Changes to a minibinder against a CinA C-terminal domain-containing protein

Target, from Alphaproteobacteria (possibly one domain of the protein): MQDMETGQRRLIAALRDSSLRLAAAESCTGGQLAALIARDVDLGPHLDRGFVVYSASSKCQLLGVARADVERSDAVNPEVAESLARGALAHSEADLAIGITGFCGPQQRDEEVGLVYLAAAARGGAFTAQQFHFGDIGRERVLDRTVAAALALLATLARGQRVTSLAAEAGGETG

Starting minibinder, 67 residues: MEELIREFELKGRRVYVYYYEDEDGNPNYTIYIEPLDPDDPHYNPKHFGNISEEQVEEILEYLKEIL

Here is the predicted structure of the unmutated complex.
């Protein structure tokens, strides 16, 4: 289980001496990940932009998530997390992007509180995803665990990018 | 078309590495990392896709450091 401080340190270490840019697409965390990145003196220079796509329609309209995917399980599924990450890359100048969707509570119906899907994608094509079952531990704690997990997942993907000389190989984006 | 090329245990997790070639013939890899016990209340499977052979080795080395 990751805490925020450990996740921050690992992401800082993974990005050290690089010019990698980050984007975040956030549903349930509501912009908390982007804010945490922006306020950190070592991480802030790496932030390109954040997307808060709290509603189902905003996921479709802003980041191109398929309507069929947002309609399954109230957008809490691995396909949405992946589409959020890829959409954030497509609509930014970031080299790495992360997508977050989950049920952070309190429970309203029979949804699984604490179920969270994360996905992160790199402009060069590399991709990672992770599923979490944090439990019904309180909305604030689920949100905190989600942000910490997002930092850790980004760190893992960023670490994988170090073998590609990312500073020298900017994405070949033309559009 | 995916070929399992490595399967091993790492720090309480089962790791699978697959190889495939994309439509252009370029080598590509996928890593799956799963808790050994699927009934673990902290079941949190992770996977990586569309990565190179060098990225597989770097990611696996990093996981050894943090797990």
């Amino acid at each position: 289980m990751q805490d925020m401080e450990t996740g921050q340190r690992r992401l800082i270490a993974a990005l050290r001496d690089s010019s990698l840019r980050l984007a975040a697409a956030e549903s349930c965390t509501g912009g908390q990940l982007a804010a945490l990145i922006a306020r950190d003196v070592d991480l802030g220079p790496h932030l390109d932009r954040g997307f808060v796509v709290y509603s189902a329609s905003s996921k479709c309209q802003l980041l191109g998530v398929a309507r069929a995917d947002v309609e399954r399980s109230d957008a809490v599924n691995p396909e949405v997390a992946e589409s959020l990450a890829r959409g954030a890359l497509a609509h930014s100048e970031a080299d790495l992007a992360i997508g977050i969707t989950g049920f952070c509570g309190p429970q309203q119906r029979d949804e699984e509180v604490g179920l969270v899907y994360l996905a992160a994608a790199a402009r060069g094509g590399a991709f990672t995803a992770q599923q979490f079952h944090f439990g019904d531990i309180g909305r604030e704690r689920v949100l905190d665990r989600t942000v910490a997990a997002a930092l850790a997942l980004l760190a893992t993907l960023a670490r994988g990018q170090r073998v590609t000389s990312l500073a020298a190989e900017a994405g070949g984006e033309t559009g | 078309m995916e070929e399992l090329i490595r399967e091993f245990e790492l720090k309480g997790r089962r790791v699978y590495v697959y190889y495939y070639e994309d439509e252009d013939g370029n080598p590509n890899y996928t890593i799956y990392i799963e808790p050994l016990d699927p009934d673990d209340p902290h079941y949190n499977p992770k996977h990586f896709g569309n990565i190179s052979e060098e990225q597989v080795e770097e990611i696996l080395e990093y996981l050894k450091e943090i797990l």

The site comprised a target strand, Gly125 to His133, and a helical surface bearing Arg10, Leu153, Thr156, Arg159 and Gly160, followed by a loop with Arg162 and Val163. The binder paired its fourth strand with the target strand and laid its helix against the helical surface. All structures and outcomes were computed, not measured. Each round altered the incumbent, the best design up to that point.

1. The predicted effect of p.Phe48Leu + p.Glu58Ser was a large reduction in target engagement, and the starting design stayed. Binder Phe48 had rested against target Thr128 and Thr156, spanning strand and helix, while binder Glu58 had formed a salt bridge with target Arg159. The variant could not be placed reliably, and either smaller side chain may have been responsible.

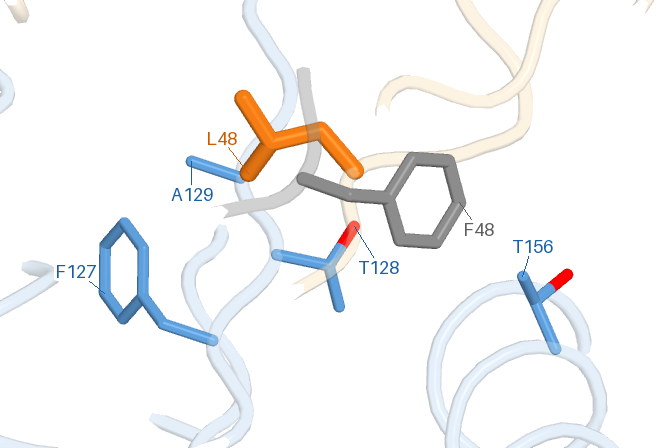
The p.Phe48Leu change beside target Phe127, Thr128, Ala129 and Thr156, with the old side chain gray, the new one orange and target residues blue. In every panel, a dashed line is a polar contact in that particular model; the text follows the consensus of the predictions, so the two can differ.

2. Introducing p.Lys46Met + p.Glu58Arg strengthened predicted binding, giving a new incumbent. Binder Arg58 traded the salt bridge for packing and backbone hydrogen bonds at target Gly160 and Arg162, plausibly because arginine suits the free carbonyls at a helix end. Binder Met46 touched target Gln130 but, in this model, not Leu153. The gain came although binder Glu54 and Gln55 left target Val163.

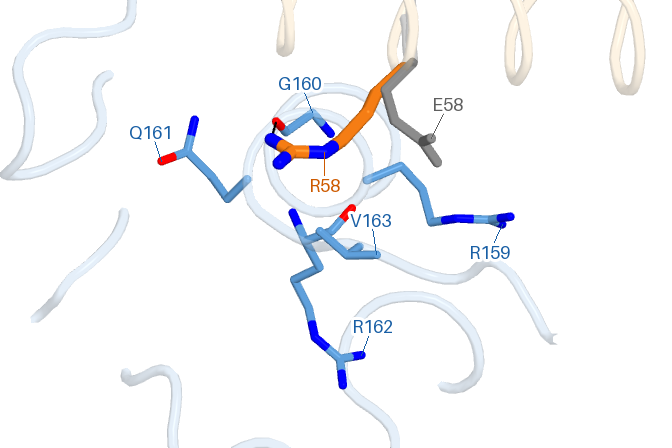
The p.Glu58Arg change beside target Arg159 through Val163.

3. Under p.Pro45Ser + p.Phe48Thr, the modelled interaction was strongly disfavoured, and both were dropped. Binder Ser45 hydrogen-bonded to target Gln130 instead of Gln131, and binder Asn44 left target Phe132. Binder Thr48 kept target Thr128 and bonded to the Phe127 backbone but missed Thr156, suggesting it was too short to span the site.

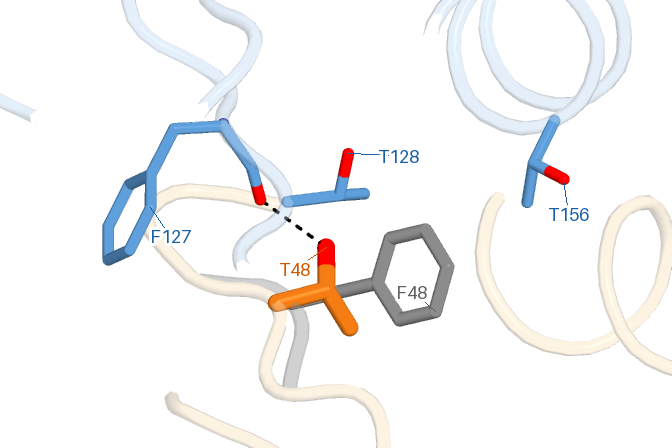
The p.Phe48Thr change beside target Phe127, Thr128 and Thr156.

4. The p.Pro45Ser + p.His47Ser variant was predicted to bind far worse and was set aside. Backbone hydrogen bonds survived at both positions, but proline's packing against target Gln131 and histidine's against target Phe127 disappeared. Backbone pairing alone was apparently not enough.

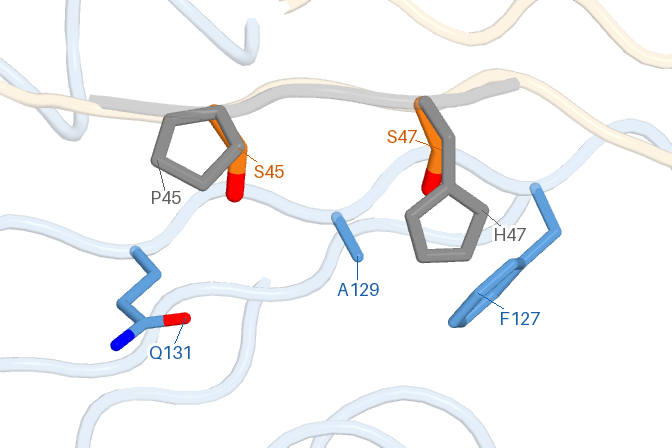
The p.Pro45Ser + p.His47Ser changes beside target Phe127, Ala129 and Gln131.

5. Compared with the incumbent, the binder carrying p.Gly49Glu + p.Ile66Val showed a gain in predicted affinity and replaced it. Binder Glu49 kept the backbone pairing with target Phe127 and added side-chain packing that glycine could not offer, while binder His47 withdrew from that residue. Binder Val66 still met target Arg10. Binder Arg58 and Leu63 also gained contact with target Val163 and Thr156, respectively, so either strand or helix could have supplied the benefit.

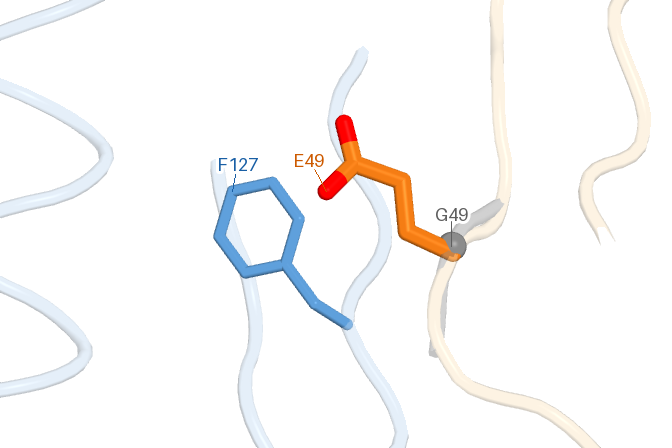
The p.Gly49Glu change beside target Phe127.

6. With p.Phe48Lys + p.Ile51Ala applied, expected binding was greatly reduced, and the incumbent stood. No dependable pose emerged. The pair put a charge where binder Phe48 had covered two target threonines and trimmed the side chain that lay against target Ala126, presumably costing nonpolar packing.

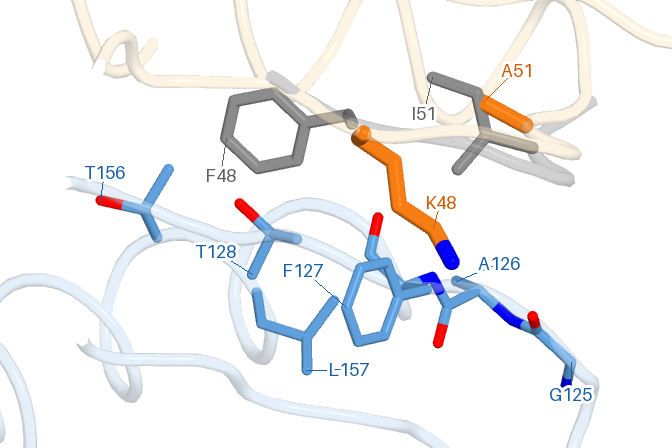
The p.Phe48Lys + p.Ile51Ala variant laid onto the earlier pose, beside target Gly125 through Thr128, Thr156 and Leu157.

7. The computed effect of p.Pro45Tyr + p.Asn50Glu was much poorer engagement, and neither was kept. Binder Tyr45, like serine in round 4, held the backbone bond to target Gln131 without proline's packing. Binder Glu50 formed a salt bridge with target Arg86 but gave up asparagine's hydrogen bond and packing at target Gly125. The new charge pair apparently did not compensate.

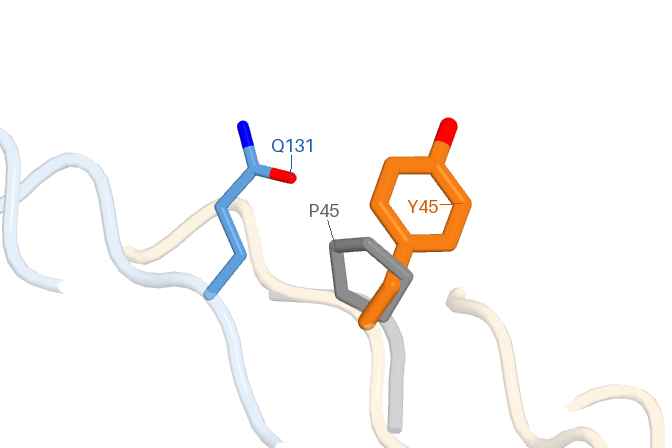
The p.Pro45Tyr change beside target Gln131.

8. Introducing p.Asn44Asp + p.Glu65Lys sharply weakened predicted binding, and the pair was discarded. Binder Asn44 had leaned on target Phe132, and binder Glu65 had only grazed target Arg159. A carboxylate beside the aromatic ring or a lysine near the arginine could be unfavourable, but the pose was too uncertain to tell.

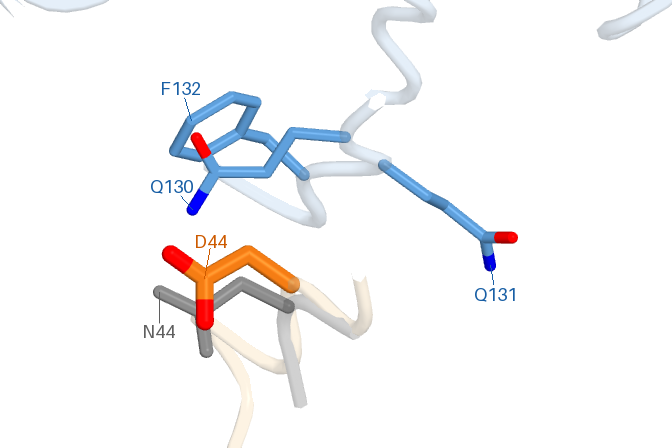
The p.Asn44Asp change laid onto the earlier pose, beside target Gln130, Gln131 and Phe132.

9. Under p.Tyr16Gln + p.Tyr43Lys, the modelled interaction was heavily disfavoured, and both tyrosines stayed. Binder position 16 had no persistent target contact before or after, and binder Tyr43 had merely brushed target Gln131 to His133. Yet the binder moved, losing Pro45's packing on target Gln131 and part of Arg58's hold on target Gly160 and Arg162. One or both tyrosines may have supported the binder's own fold.

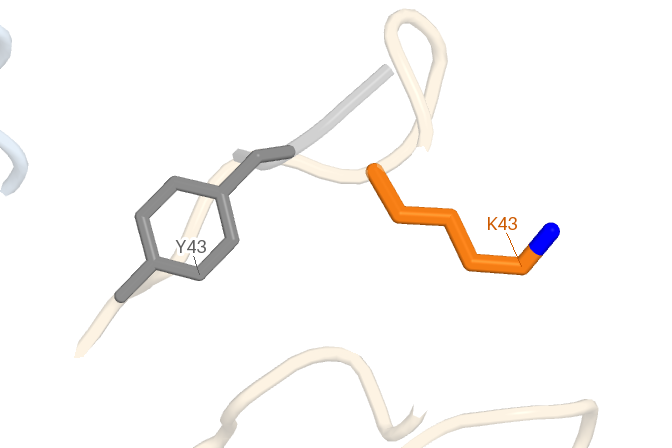
The p.Tyr43Lys change, with the old binder laid onto the new pose and no target residue near enough to draw.

10. The p.Tyr43His + p.Val66Thr variant was predicted to bind about the same and was not adopted. Binder His43 kept a glancing contact with target Gln131 and His133. Binder Thr66, similar in shape to valine, still packed against target Arg10 and added a backbone hydrogen bond to it, without evident net benefit.

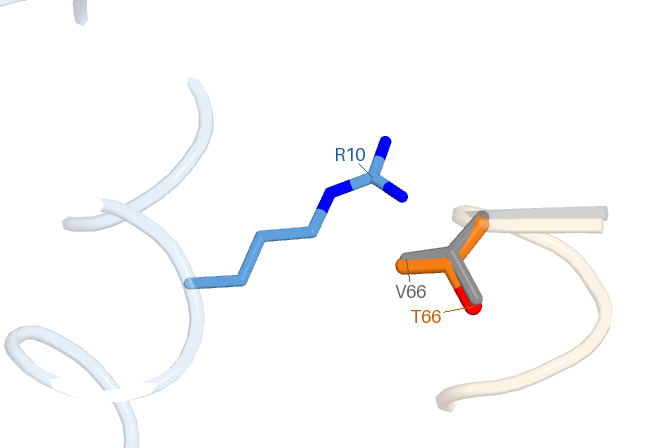
The p.Val66Thr change beside target Arg10.

11. Compared with the incumbent, the binder carrying p.Phe48Leu + p.Tyr62His showed a large loss of predicted affinity and was dropped. Binder His62 retained contact with target Thr156 and Arg159 and hydrogen-bonded to the former. Binder Leu48, like threonine earlier, reached target Thr128 but not Thr156. The pose moved, and binder Pro45, Ile51 and Leu63 lost packing. Position 48 seemed the likelier cause, though it was not isolated.

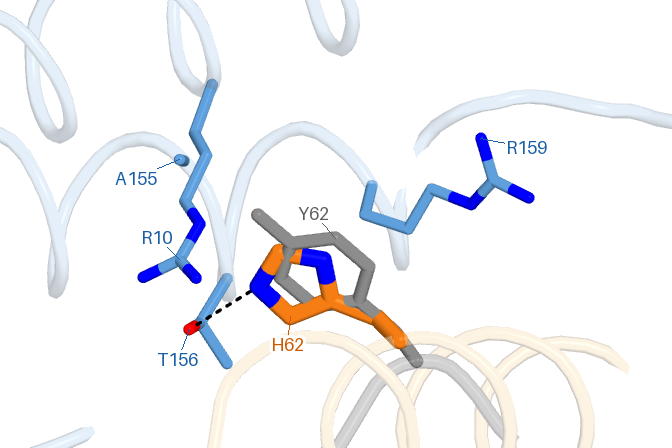
The p.Tyr62His change beside target Arg10, Ala155, Thr156 and Arg159.

12. With p.Tyr43Ile + p.His47Tyr applied, expected binding fell steeply, and the incumbent remained. Binder Tyr47 paired with and packed against target Phe127 rather than Ala129, suggesting that the strand had slipped out of register. Binder Ile43 made no lasting contact, and binder Arg58 came away from target Gly160.

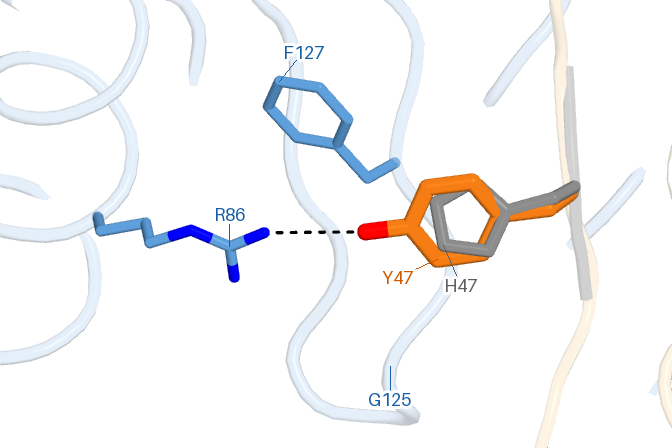
The p.His47Tyr change, with the old binder laid onto the new pose, beside target Arg86, Gly125 and Phe127.

13. The predicted effect of p.Glu49Val + p.Asn50Ser was greatly reduced engagement, and both were rejected. The old residues had gripped target Phe127 and Gly125, respectively. Shorter side chains may have loosened this end of the strand, but there was no trustworthy pose to inspect.

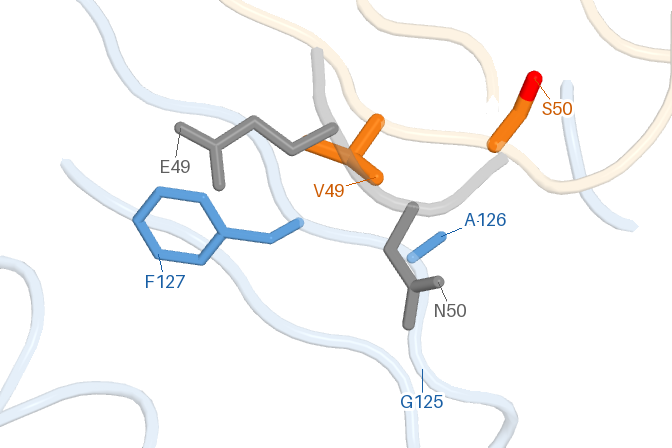
The p.Glu49Val + p.Asn50Ser variant laid onto the earlier pose, beside target Gly125, Ala126 and Phe127.

14. Introducing p.Glu34Ile + p.Ser52Thr strengthened predicted binding, and the variant became the incumbent. Neither binder position, 34 in the third strand or 52 in a loop, touched the target consistently before or after, so contacts did not explain the gain. Isoleucine's preference for strands may have steadied the fold.

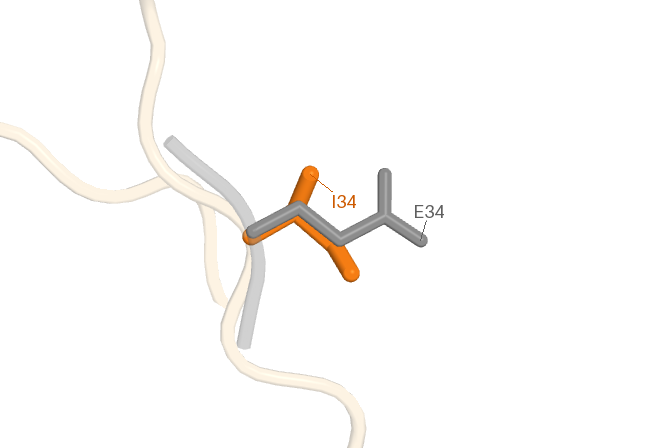
The p.Glu34Ile change, with no target residue near enough to draw.

15. Under p.Met46Ile + p.Arg58Glu, the modelled interaction was disfavoured, and neither was carried forward. Binder Ile46 touched target Gln130 and Leu153, as methionine did in the incumbent. Binder Glu58 restored the salt bridge to target Arg159 but lost Gly160 and Arg162, while binder Glu54 and Gln55 regained contacts. Together with round 2, this suggested a preference for arginine at 58, although position 46 changed both times.

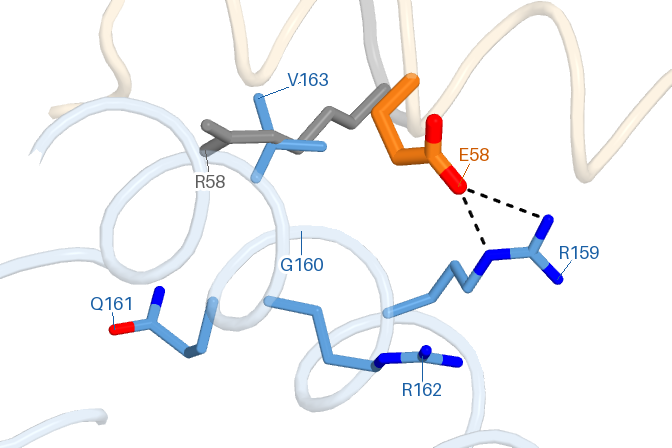
The p.Arg58Glu change beside target Arg159 through Val163.

16. The p.Pro45Ser + p.Glu49Thr variant was predicted to bind worse and was set aside. Binder Thr49 preserved both pairing and packing with target Phe127, and binder Asn44 bonded to target Gln130 through its side chain instead of its backbone. Binder Ser45 again lacked proline's packing against target Gln131, a plausible source of the decline.

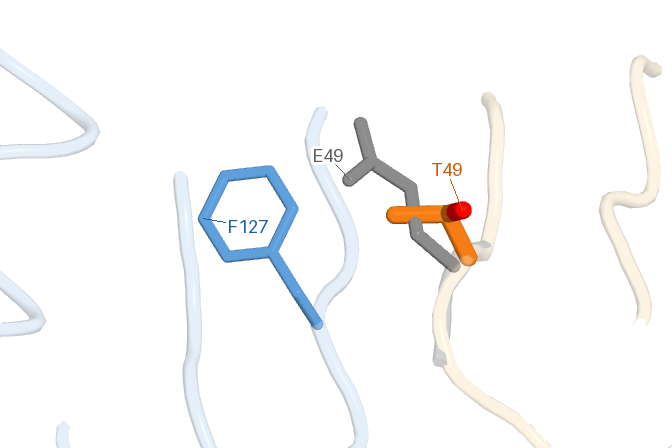
The p.Glu49Thr change beside target Phe127.

17. Compared with the incumbent, the binder carrying p.Glu49Asp + p.Gln55Ile showed a large loss of computed affinity and was discarded. Binder Asp49 lost even the backbone pairing with target Phe127, while position 55 remained marginal to the interface. The binder shifted, and its Arg58, Ile59 and Leu63 lost packing. Aspartate's short, charged side chain may have been ill suited to this strand.

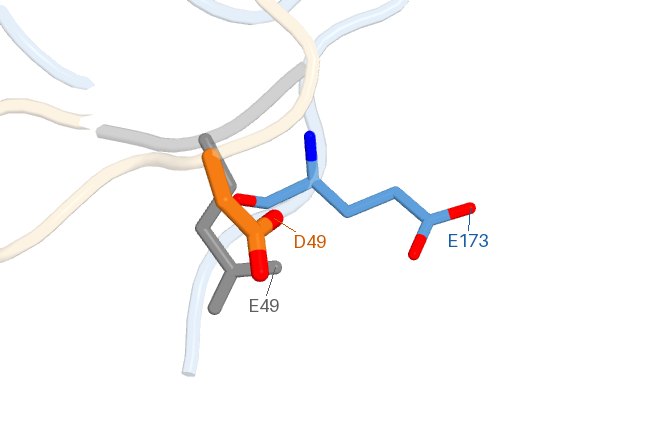
The p.Glu49Asp change, with the old binder laid onto the new pose, beside target Glu173.

18. With p.Tyr43Thr + p.Asn50Tyr applied, predicted binding was much reduced, and the incumbent held. The variant found no convincing placement. Tyrosine at 50 may have been unable to reproduce asparagine's hydrogen bond to the target Gly125 backbone, though removing the ring at binder position 43 could also have mattered.

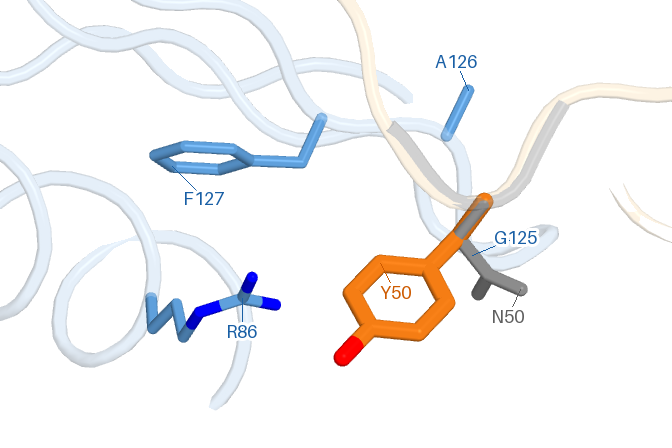
The p.Asn50Tyr change laid onto the earlier pose, beside target Arg86, Gly125, Ala126 and Phe127.

The best design came from round 14 and carried p.Glu34Ile + p.Lys46Met + p.Gly49Glu + p.Ser52Thr + p.Glu58Arg + p.Ile66Val. It was predicted to bind far better than the start, with a confidently modelled interface.

Final sequence: MEELIREFELKGRRVYVYYYEDEDGNPNYTIYIIPLDPDDPHYNPMHFENITEEQVERILEYLKEVL

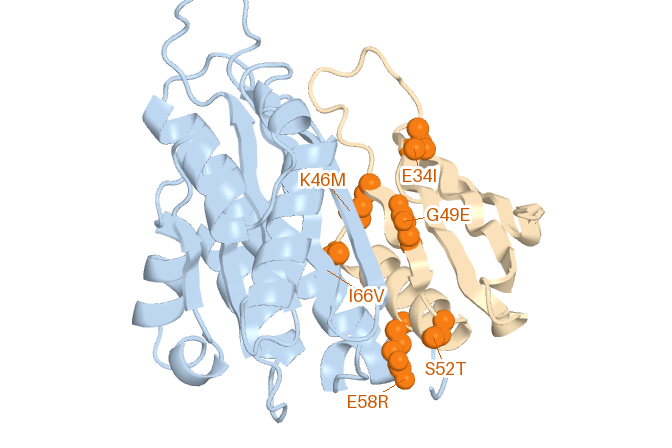
The final complex, with the target pale blue, the binder pale orange and side chains that differ from the start as orange spheres.

Because changes came in pairs, preferences at single positions remained inferences. The predictions favoured a binder strand paired with target Phe127, Ala129 and Gln131 and reinforced by side-chain packing. On the binder, this meant proline at 45 against target Gln131, methionine at 46 against target Gln130 and Leu153, and histidine at 47 opposite target Ala129. It also meant an aromatic ring at 48 spanning target Thr128 and Thr156, glutamate at 49 along target Phe127, asparagine at 50 bonding to target Gly125, and a nonpolar side chain at 51 against target Ala126.

On the binder helix, the predictions favoured Arg58 reaching the target Gly160 backbone, with Tyr62 and Leu63 covering target Thr156, while position 66 tolerated isoleucine, valine or threonine beside target Arg10. They argued against replacing binder Pro45, His47 or Asn50, putting a smaller or charged residue at 48 or aspartate at 49, losing the aromatic ring at 43, and giving up hydrogen bonds to the target backbone in exchange for salt bridges.